# Recognizing a charged helical surface on a Mor transcription activator protein

A surface rich in charged side chains poses a hard problem for an antibody. Its charges are already well solvated, so a binder must replace the water it displaces, and where acids and bases lie close together, a group that attracts one may repel its neighbor. The site studied here, on a Mor transcription activator domain-containing protein from Desulfovibrio vulgaris, was of this kind. All structures were modeled, so every effect on binding is a prediction rather than a measurement.

Target sequence: MMAYRNAAAVLPQHLLEEIQKHVDGAFLYIPRRQEQRRRWGENSPAREEMMRRDAAIVADYLEGERVRSLSERYHLSDKAIYRIIANRK

Starting antibody Fv: VH: DVQLVESGGGLVQPGGSRKLSCAASGFIFSSYVMHWVRQAPEMGLEWVAYITIRGKRAYYGDTVKGRFTISRDNPKNTLFLQMTSLRSEDTAMYYCARDPSVITSSDDYETYWGQGTSVTVSS VL: NIMLTQSPSSLAVSAGERVTMSCKSTQSLDYYDDDFIRLAWYQQKPGQSPKLLIYWASYRASGVPDRFTGSGSGTDFTLTINSVQPEDLAVYYCHQEDDGETFGGGTKLEIK

Numbering runs sequentially along each chain. Antibody residues are marked heavy or light, and unmarked residues belong to the target.

At the start, heavy CDR2 lay along E63 and E65 and reached S69 and R73. Heavy V33 covered G64, while heavy Y50, heavy D99, light E97 and light E101 surrounded R66. Light CDR3 also met R68, and light CDR1 rested against Y82. A script chose the mutations, and each mutant was compared with its parent, the best design up to that point.

## 1. Light D98E + light D99E

Both aspartates formed salt bridges with R68, and light D99 also lay near the like charge of E72. Predicted affinity decreased when they were lengthened. The mutant could not be placed reliably on the target, so its contacts offered no explanation, but preserving charge had not been enough. The parent was kept.

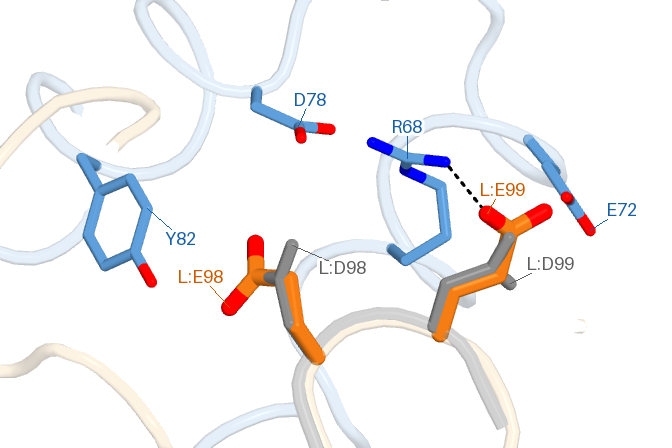
Light D98E + light D99E near R68, E72, D78 and Y82, with old side chains gray, new ones orange and target residues blue. Dashes in these pictures mark polar contacts in a single prediction; only those that persist from model to model count as bonds in the text.

## 2. Heavy V33F + light Y31T

Heavy V33 lay against G64, and light Y31 against Y82. The pair was expected to hurt badly and was dropped. No trustworthy binding mode emerged. Glycine allows a very close approach, and a phenyl ring may have been too large for that space, though the two mutations were not separated.

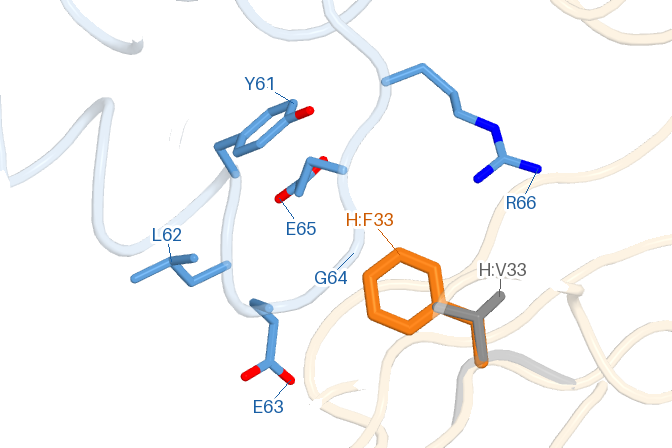
Heavy V33F beside target residues Y61 through R66, with the mutant superposed on the parent's pose.

## 3. Heavy I53L + heavy I103E

Heavy I53 touched E63 and shared a backbone-to-backbone hydrogen bond with it, while heavy I103, in CDR3, had no consistent partner. Predicted affinity increased, and this mutant became the parent.

Heavy L53 kept those contacts and added a further backbone hydrogen bond to E63. The antibody settled differently, bringing heavy E103 and heavy V102 against L62, while light E97 lost its packing with R66 but retained the salt bridge. A better seated CDR2 or the newly engaged heavy CDR3 could have accounted for the gain.

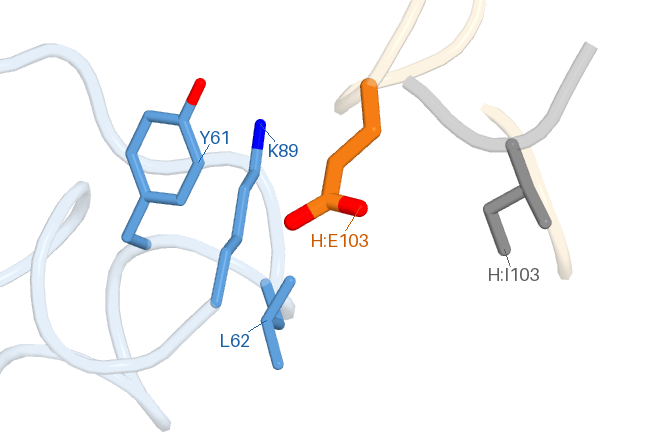
Heavy I103E near Y61, L62 and K89, with the parent superposed on the mutant's pose.

## 4. Heavy R57K + light E97I

Heavy R57 lay along E65 and R73, pairing with the acid despite the nearby positive charge. Light E97 was paired with R66. Predicted affinity was essentially unchanged, and the parent stood.

Both salt bridges disappeared, although heavy K57 still touched E65 and light I97 lay against R66. Light R38 reached Y82, while some hydrogen bonding to E63 and the light D98 bridge to R68 were lost. Nonpolar contact may have made up for the missing polar interactions.

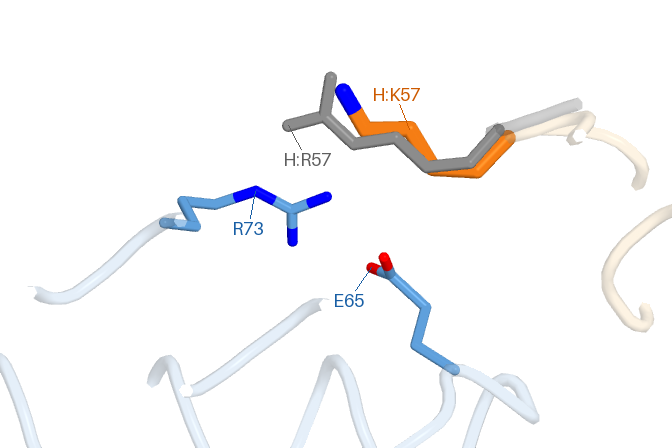
Heavy R57K with target E65 and R73.

## 5. Heavy Y50Q + heavy L53Y

The ring of heavy Y50 rested against R66, and heavy L53 held E63 through its backbone. Predicted affinity fell sharply, and neither mutation was kept. The model found no dependable arrangement. Losing an aromatic face beside the arginine and crowding the loop at E63 were both plausible causes.

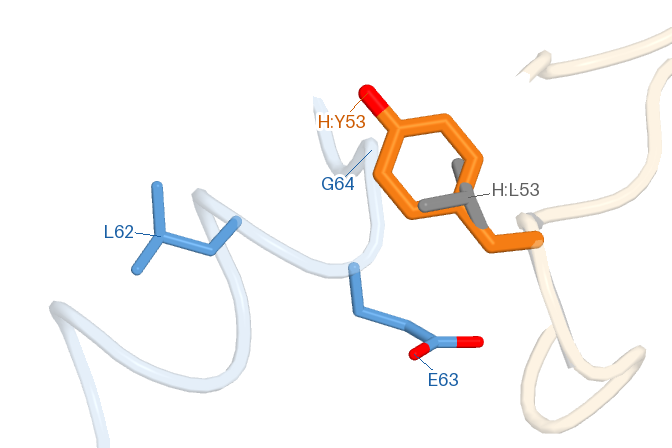
Heavy L53Y near L62, E63 and G64, with the mutant overlaid on the parent's pose.

## 6. Heavy D99S + light Y32S

Heavy D99 formed a salt bridge with R66, and light Y32 contacted K79 and Y82. The two serines were expected neither to help nor to hurt, and were not adopted.

Heavy S99 only grazed R66, while light S32 still met Y82. In the adjusted complex, light D33 paired with K79 and light D34 touched Y82. Heavy T52 lost its hydrogen bond to E63, but light D98 escaped the like charge of D78. The acidic light CDR1 apparently supplied substitute contacts.

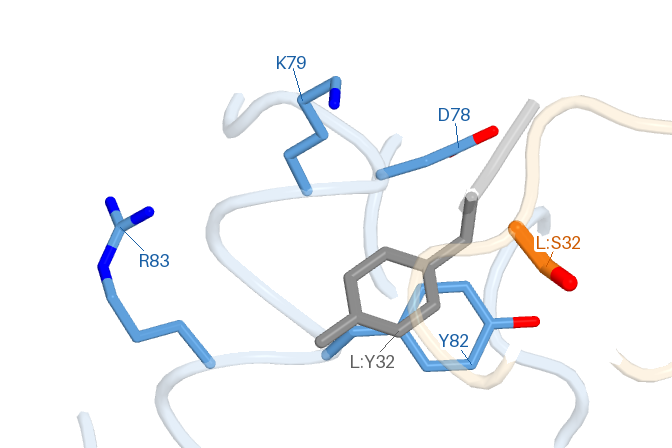
Light Y32S with target D78, K79, Y82 and R83.

## 7. Heavy V33M + heavy Y50E

These positions covered G64 and R66, respectively. A large decrease in predicted affinity followed, leaving the parent in place. No credible complex was obtained. Although glutamate can pair with arginine, R66 already had acidic partners, and another may have been a poor exchange for the ring. Methionine may also have crowded G64.

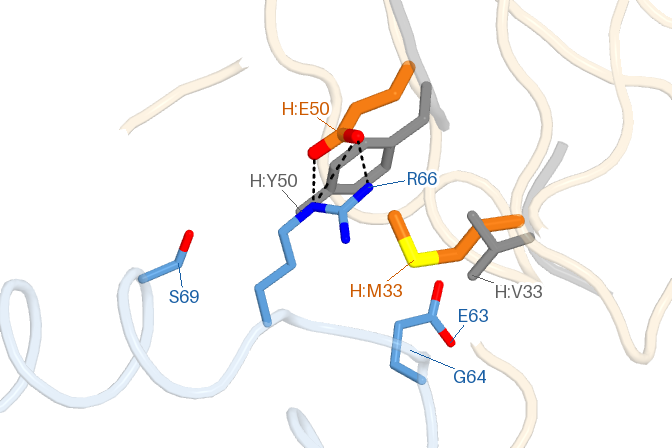
Heavy V33M + heavy Y50E near E63, G64, R66 and S69.

## 8. Heavy K56Y + heavy Y59D

Heavy K56 touched E63. Heavy Y59 lay against S69 and hydrogen bonded to E65 and R73. The combination was expected to hurt severely and was discarded. Its placement was too uncertain to interpret, but aspartate would have removed a broad ring and put negative charge near E65. The share due to heavy K56Y was unknown.

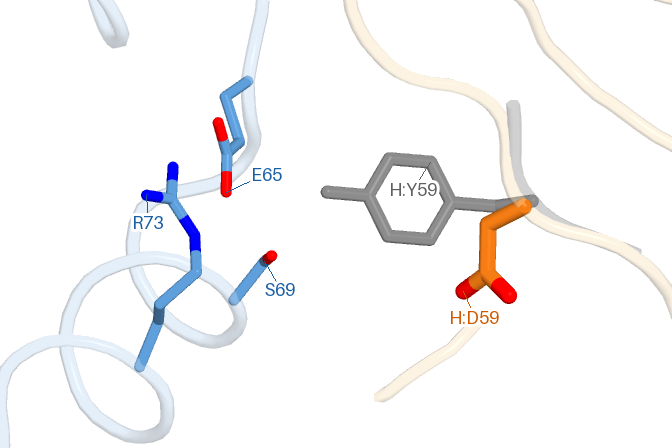
Heavy Y59D with target E65, S69 and R73.

## 9. Heavy Y59T + heavy V102L

Heavy Y59 spanned E65, S69 and R73, while heavy V102 sat against Y61 and L62. Predicted affinity decreased, so the parent was retained.

Heavy T59 made no lasting contact. As the antibody moved, heavy L102 met L62 and G64 but left Y61, and heavy T52 gained contact with G64 and E65. Threonine was probably too short to replace the tyrosine, although the leucine may have contributed to the loss.

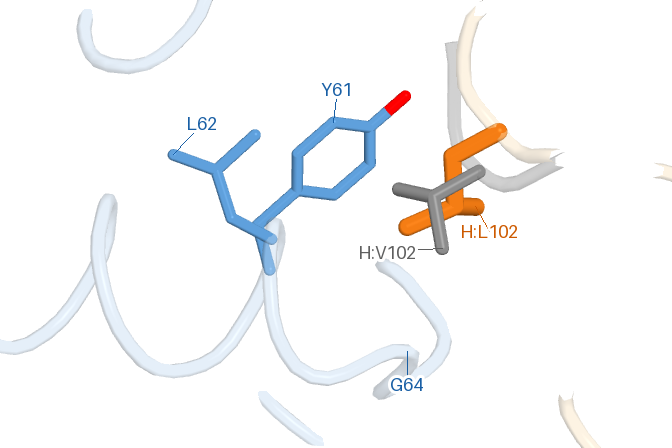
Heavy V102L with target Y61, L62 and G64.

## 10. Heavy V102I + light D99L

Heavy V102 contacted Y61 and L62, and light D99 paired with R68 close to E72. Predicted affinity held level, and the parent did not change.

Heavy I102 kept both neighbors, reached G64 and made a backbone hydrogen bond to Y61. Light L99 was almost out of contact, while light D98 drew closer against R68. Added packing and relief from repulsion by E72 may have offset the lost salt bridge.

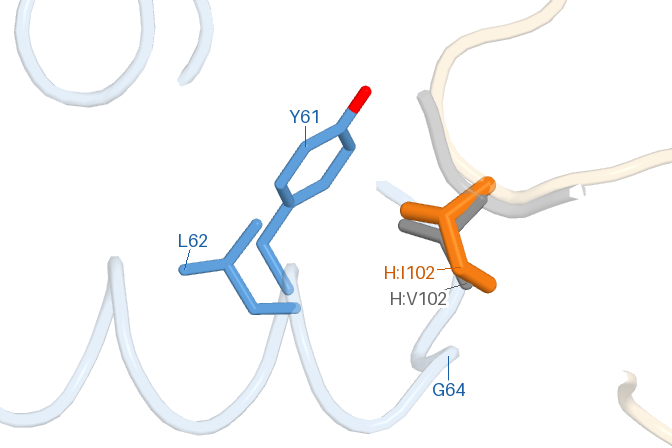
Heavy V102I with target Y61, L62 and G64.

## 11. Light Y31T + light D98Y

In the parent, light Y31 touched D78, and light D98 paired with R68 while lying near the negative charge of D78. This pair was expected to help, and both mutations were carried forward.

The complex readjusted, with light T31 against Y82. Light Y98 lay along R68 and hydrogen bonded to D78. A neutral side chain probably suited this spot between opposite charges, engaging the arginine without repelling the aspartate, though its effect was not isolated. Since light Y31T was acceptable here, heavy V33F became the likelier cause of the loss in mutant 2.

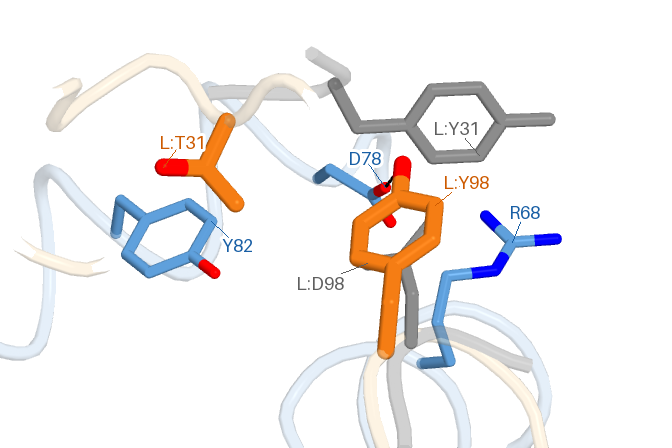
Light D98Y + light Y31T with target R68, D78 and Y82.

## 12. Light E97D + light D99S

These acids formed salt bridges with R66 and R68, respectively. Shortening both brought a steep drop in predicted affinity, and the mutant was set aside.

Neither replacement made more than fleeting contact. Light Y98 also left R68, and heavy L53 and heavy K56 loosened their hold on E63. New hydrogen bonds from heavy Y50 to the R66 backbone and heavy Y59 to S69, plus contact between light Y32 and R83, did not compensate. Larger nonpolar residues had been tolerated at each position in separate mutants, so lost bulk or the joint loss of both bridges may have been responsible.

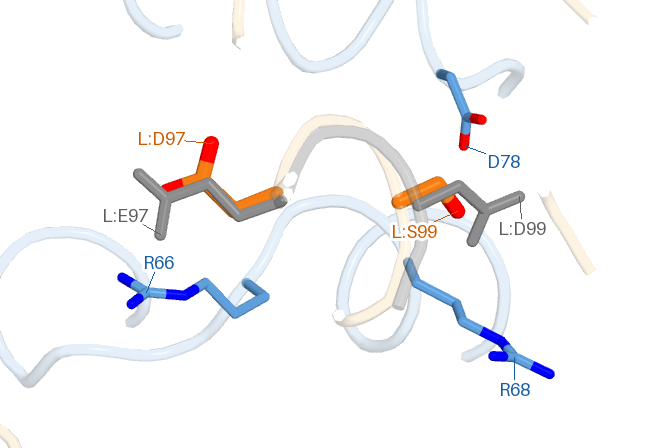
Light D99S + light E97D near R66, R68 and D78, with the parent overlaid on the mutant's pose.

## 13. Heavy T52Y + heavy L53R

Both original residues touched E63, with heavy L53 supplying backbone hydrogen bonds. The larger side chains were expected to hurt greatly and were not retained. The model could not settle on a binding mode. Arginine would complement the glutamate's charge, but added bulk probably prevented the close approach that backbone pairing requires.

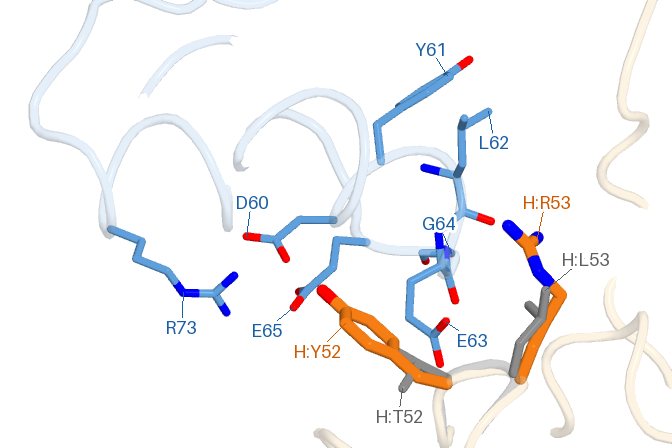
Heavy L53R + heavy T52Y near D60 through E65 and R73, with the mutant superposed on the parent's pose.

## 14. Heavy L53Y + light E97S

Heavy L53 gripped E63, and light E97 paired with R66. Predicted affinity decreased steeply, and the parent remained. No reliable complex was found. Every mutant with tyrosine or arginine at heavy 53 had fared this way, suggesting limited room, although each carried a second mutation and the short serine was also suspect.

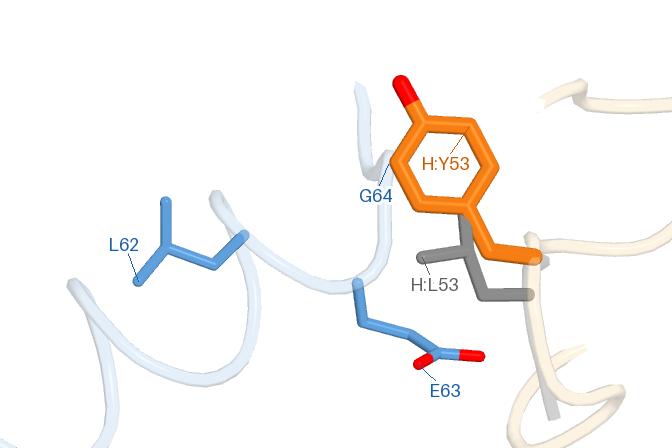
Heavy L53Y with target L62, E63 and G64.

## 15. Heavy R54Q + light F36K

Heavy R54 met E63 through packing, a backbone hydrogen bond and a salt bridge. Light F36 had no regular target contact. Predicted affinity increased, making this mutant the new parent.

Heavy Q54 preserved the packing and hydrogen bond without the salt bridge, and light K36 remained out of contact. The contacts did not explain the gain, but they suggested that a positive charge at heavy 54 was dispensable.

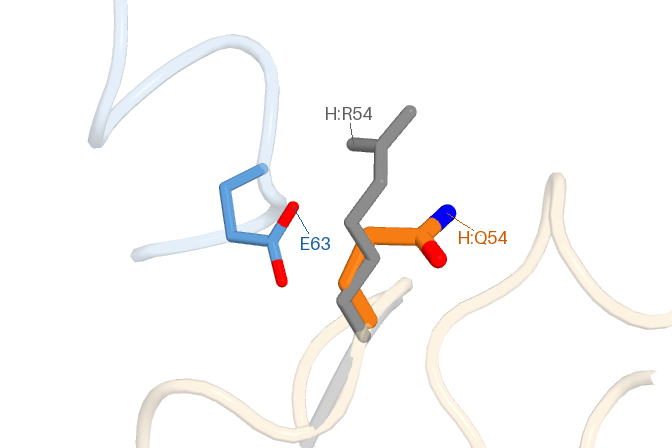
Heavy R54Q with target E63.

## 16. Heavy G55H + light Y98K

Heavy G55 only brushed E63, whereas light Y98 bridged R68 and D78. The pair left predicted affinity about where it was and was not taken up.

Heavy H55 lay against E63 and made a backbone hydrogen bond to it, while light K98 scarcely reached either partner. Heavy T52 gained contact with E65, but heavy Q54 and heavy K56 lost packing with E63, as did heavy R57 with E65. The gains and losses seemed to cancel.

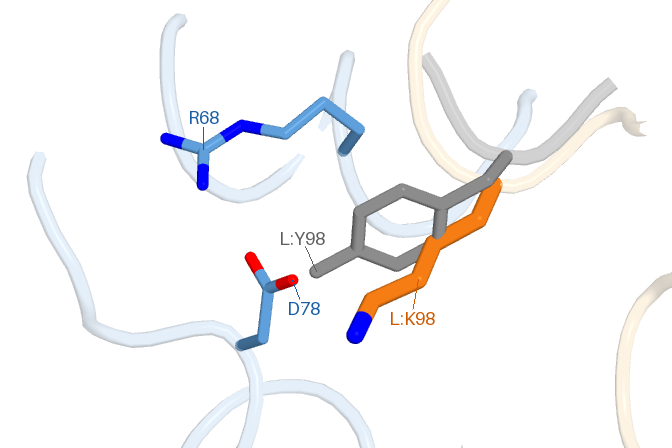
Light Y98K with target R68 and D78.

## 17. Heavy Y59F + heavy E103D

Heavy Y59 hydrogen bonded to E65 and R73 and lay against E65 and S69. Heavy E103 by now touched Y61 and L62 and formed a salt bridge with R88. No appreciable change in affinity was predicted, and the parent was kept.

Heavy F59 retained the packing without the hydrogen bonds. Heavy D103 made only marginal contact with R88, and heavy T52 lost its hydrogen bond to E63. Set beside the aspartate and threonine mutants, this suggested that the ring at heavy 59 mattered more than its hydroxyl.

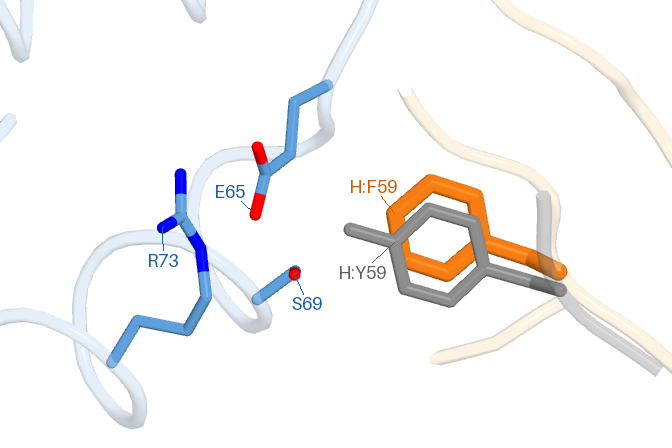
Heavy Y59F with target E65, S69 and R73.

## What the target wants from a binder

The best design was mutant 15, which had accumulated heavy I53L + R54Q + I103E and light Y31T + F36K + D98Y. Its predicted affinity was far higher than that of the starting antibody, and its interface was modeled with moderate confidence.

Final sequence: VH: DVQLVESGGGLVQPGGSRKLSCAASGFIFSSYVMHWVRQAPEMGLEWVAYITLQGKRAYYGDTVKGRFTISRDNPKNTLFLQMTSLRSEDTAMYYCARDPSVETSSDDYETYWGQGTSVTVSS VL: NIMLTQSPSSLAVSAGERVTMSCKSTQSLDTYDDDKIRLAWYQQKPGQSPKLLIYWASYRASGVPDRFTGSGSGTDFTLTINSVQPEDLAVYYCHQEYDGETFGGGTKLEIK

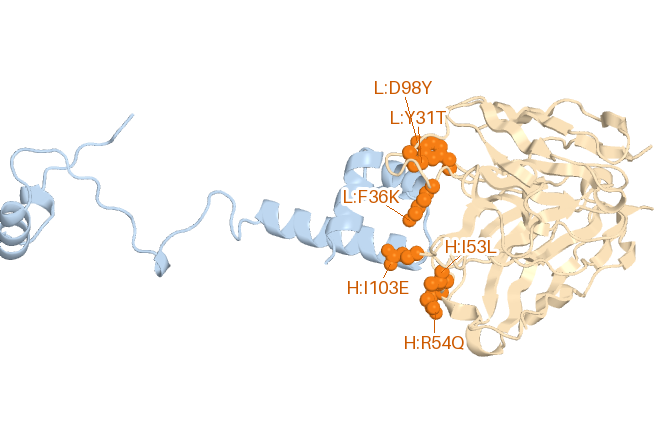
The final complex, with the target pale blue, the antibody pale orange and side chains that differ from the start as orange spheres.

Because mutations came in pairs, the preferences at single positions remain inferences. The predictions favored a close fit around E63 and G64, with compact side chains at heavy 33 and 52, leucine at heavy 53, and backbone hydrogen bonds from heavy 53 and 54. They favored aromatic rings at heavy 50, against R66, and heavy 59, against E65 and S69. At light 98, tyrosine suited the space between R68 and D78, though lysine was tolerated alongside another change. Valine or isoleucine at heavy 102 covered Y61 and L62, supported by glutamate at heavy 103.

Acids at heavy 99 and light 97, 99 and 101 complemented R66 and R68, yet several individual salt bridges could be given up with little predicted cost. The changes to avoid were added bulk at heavy 33, 52 or 53, loss of the ring at heavy 50 or 59, and shortening light 97 and 99 together or lengthening the acids at light 98 and 99 together. On this charged surface, the predictions favored a close fit more consistently than additional charge pairing.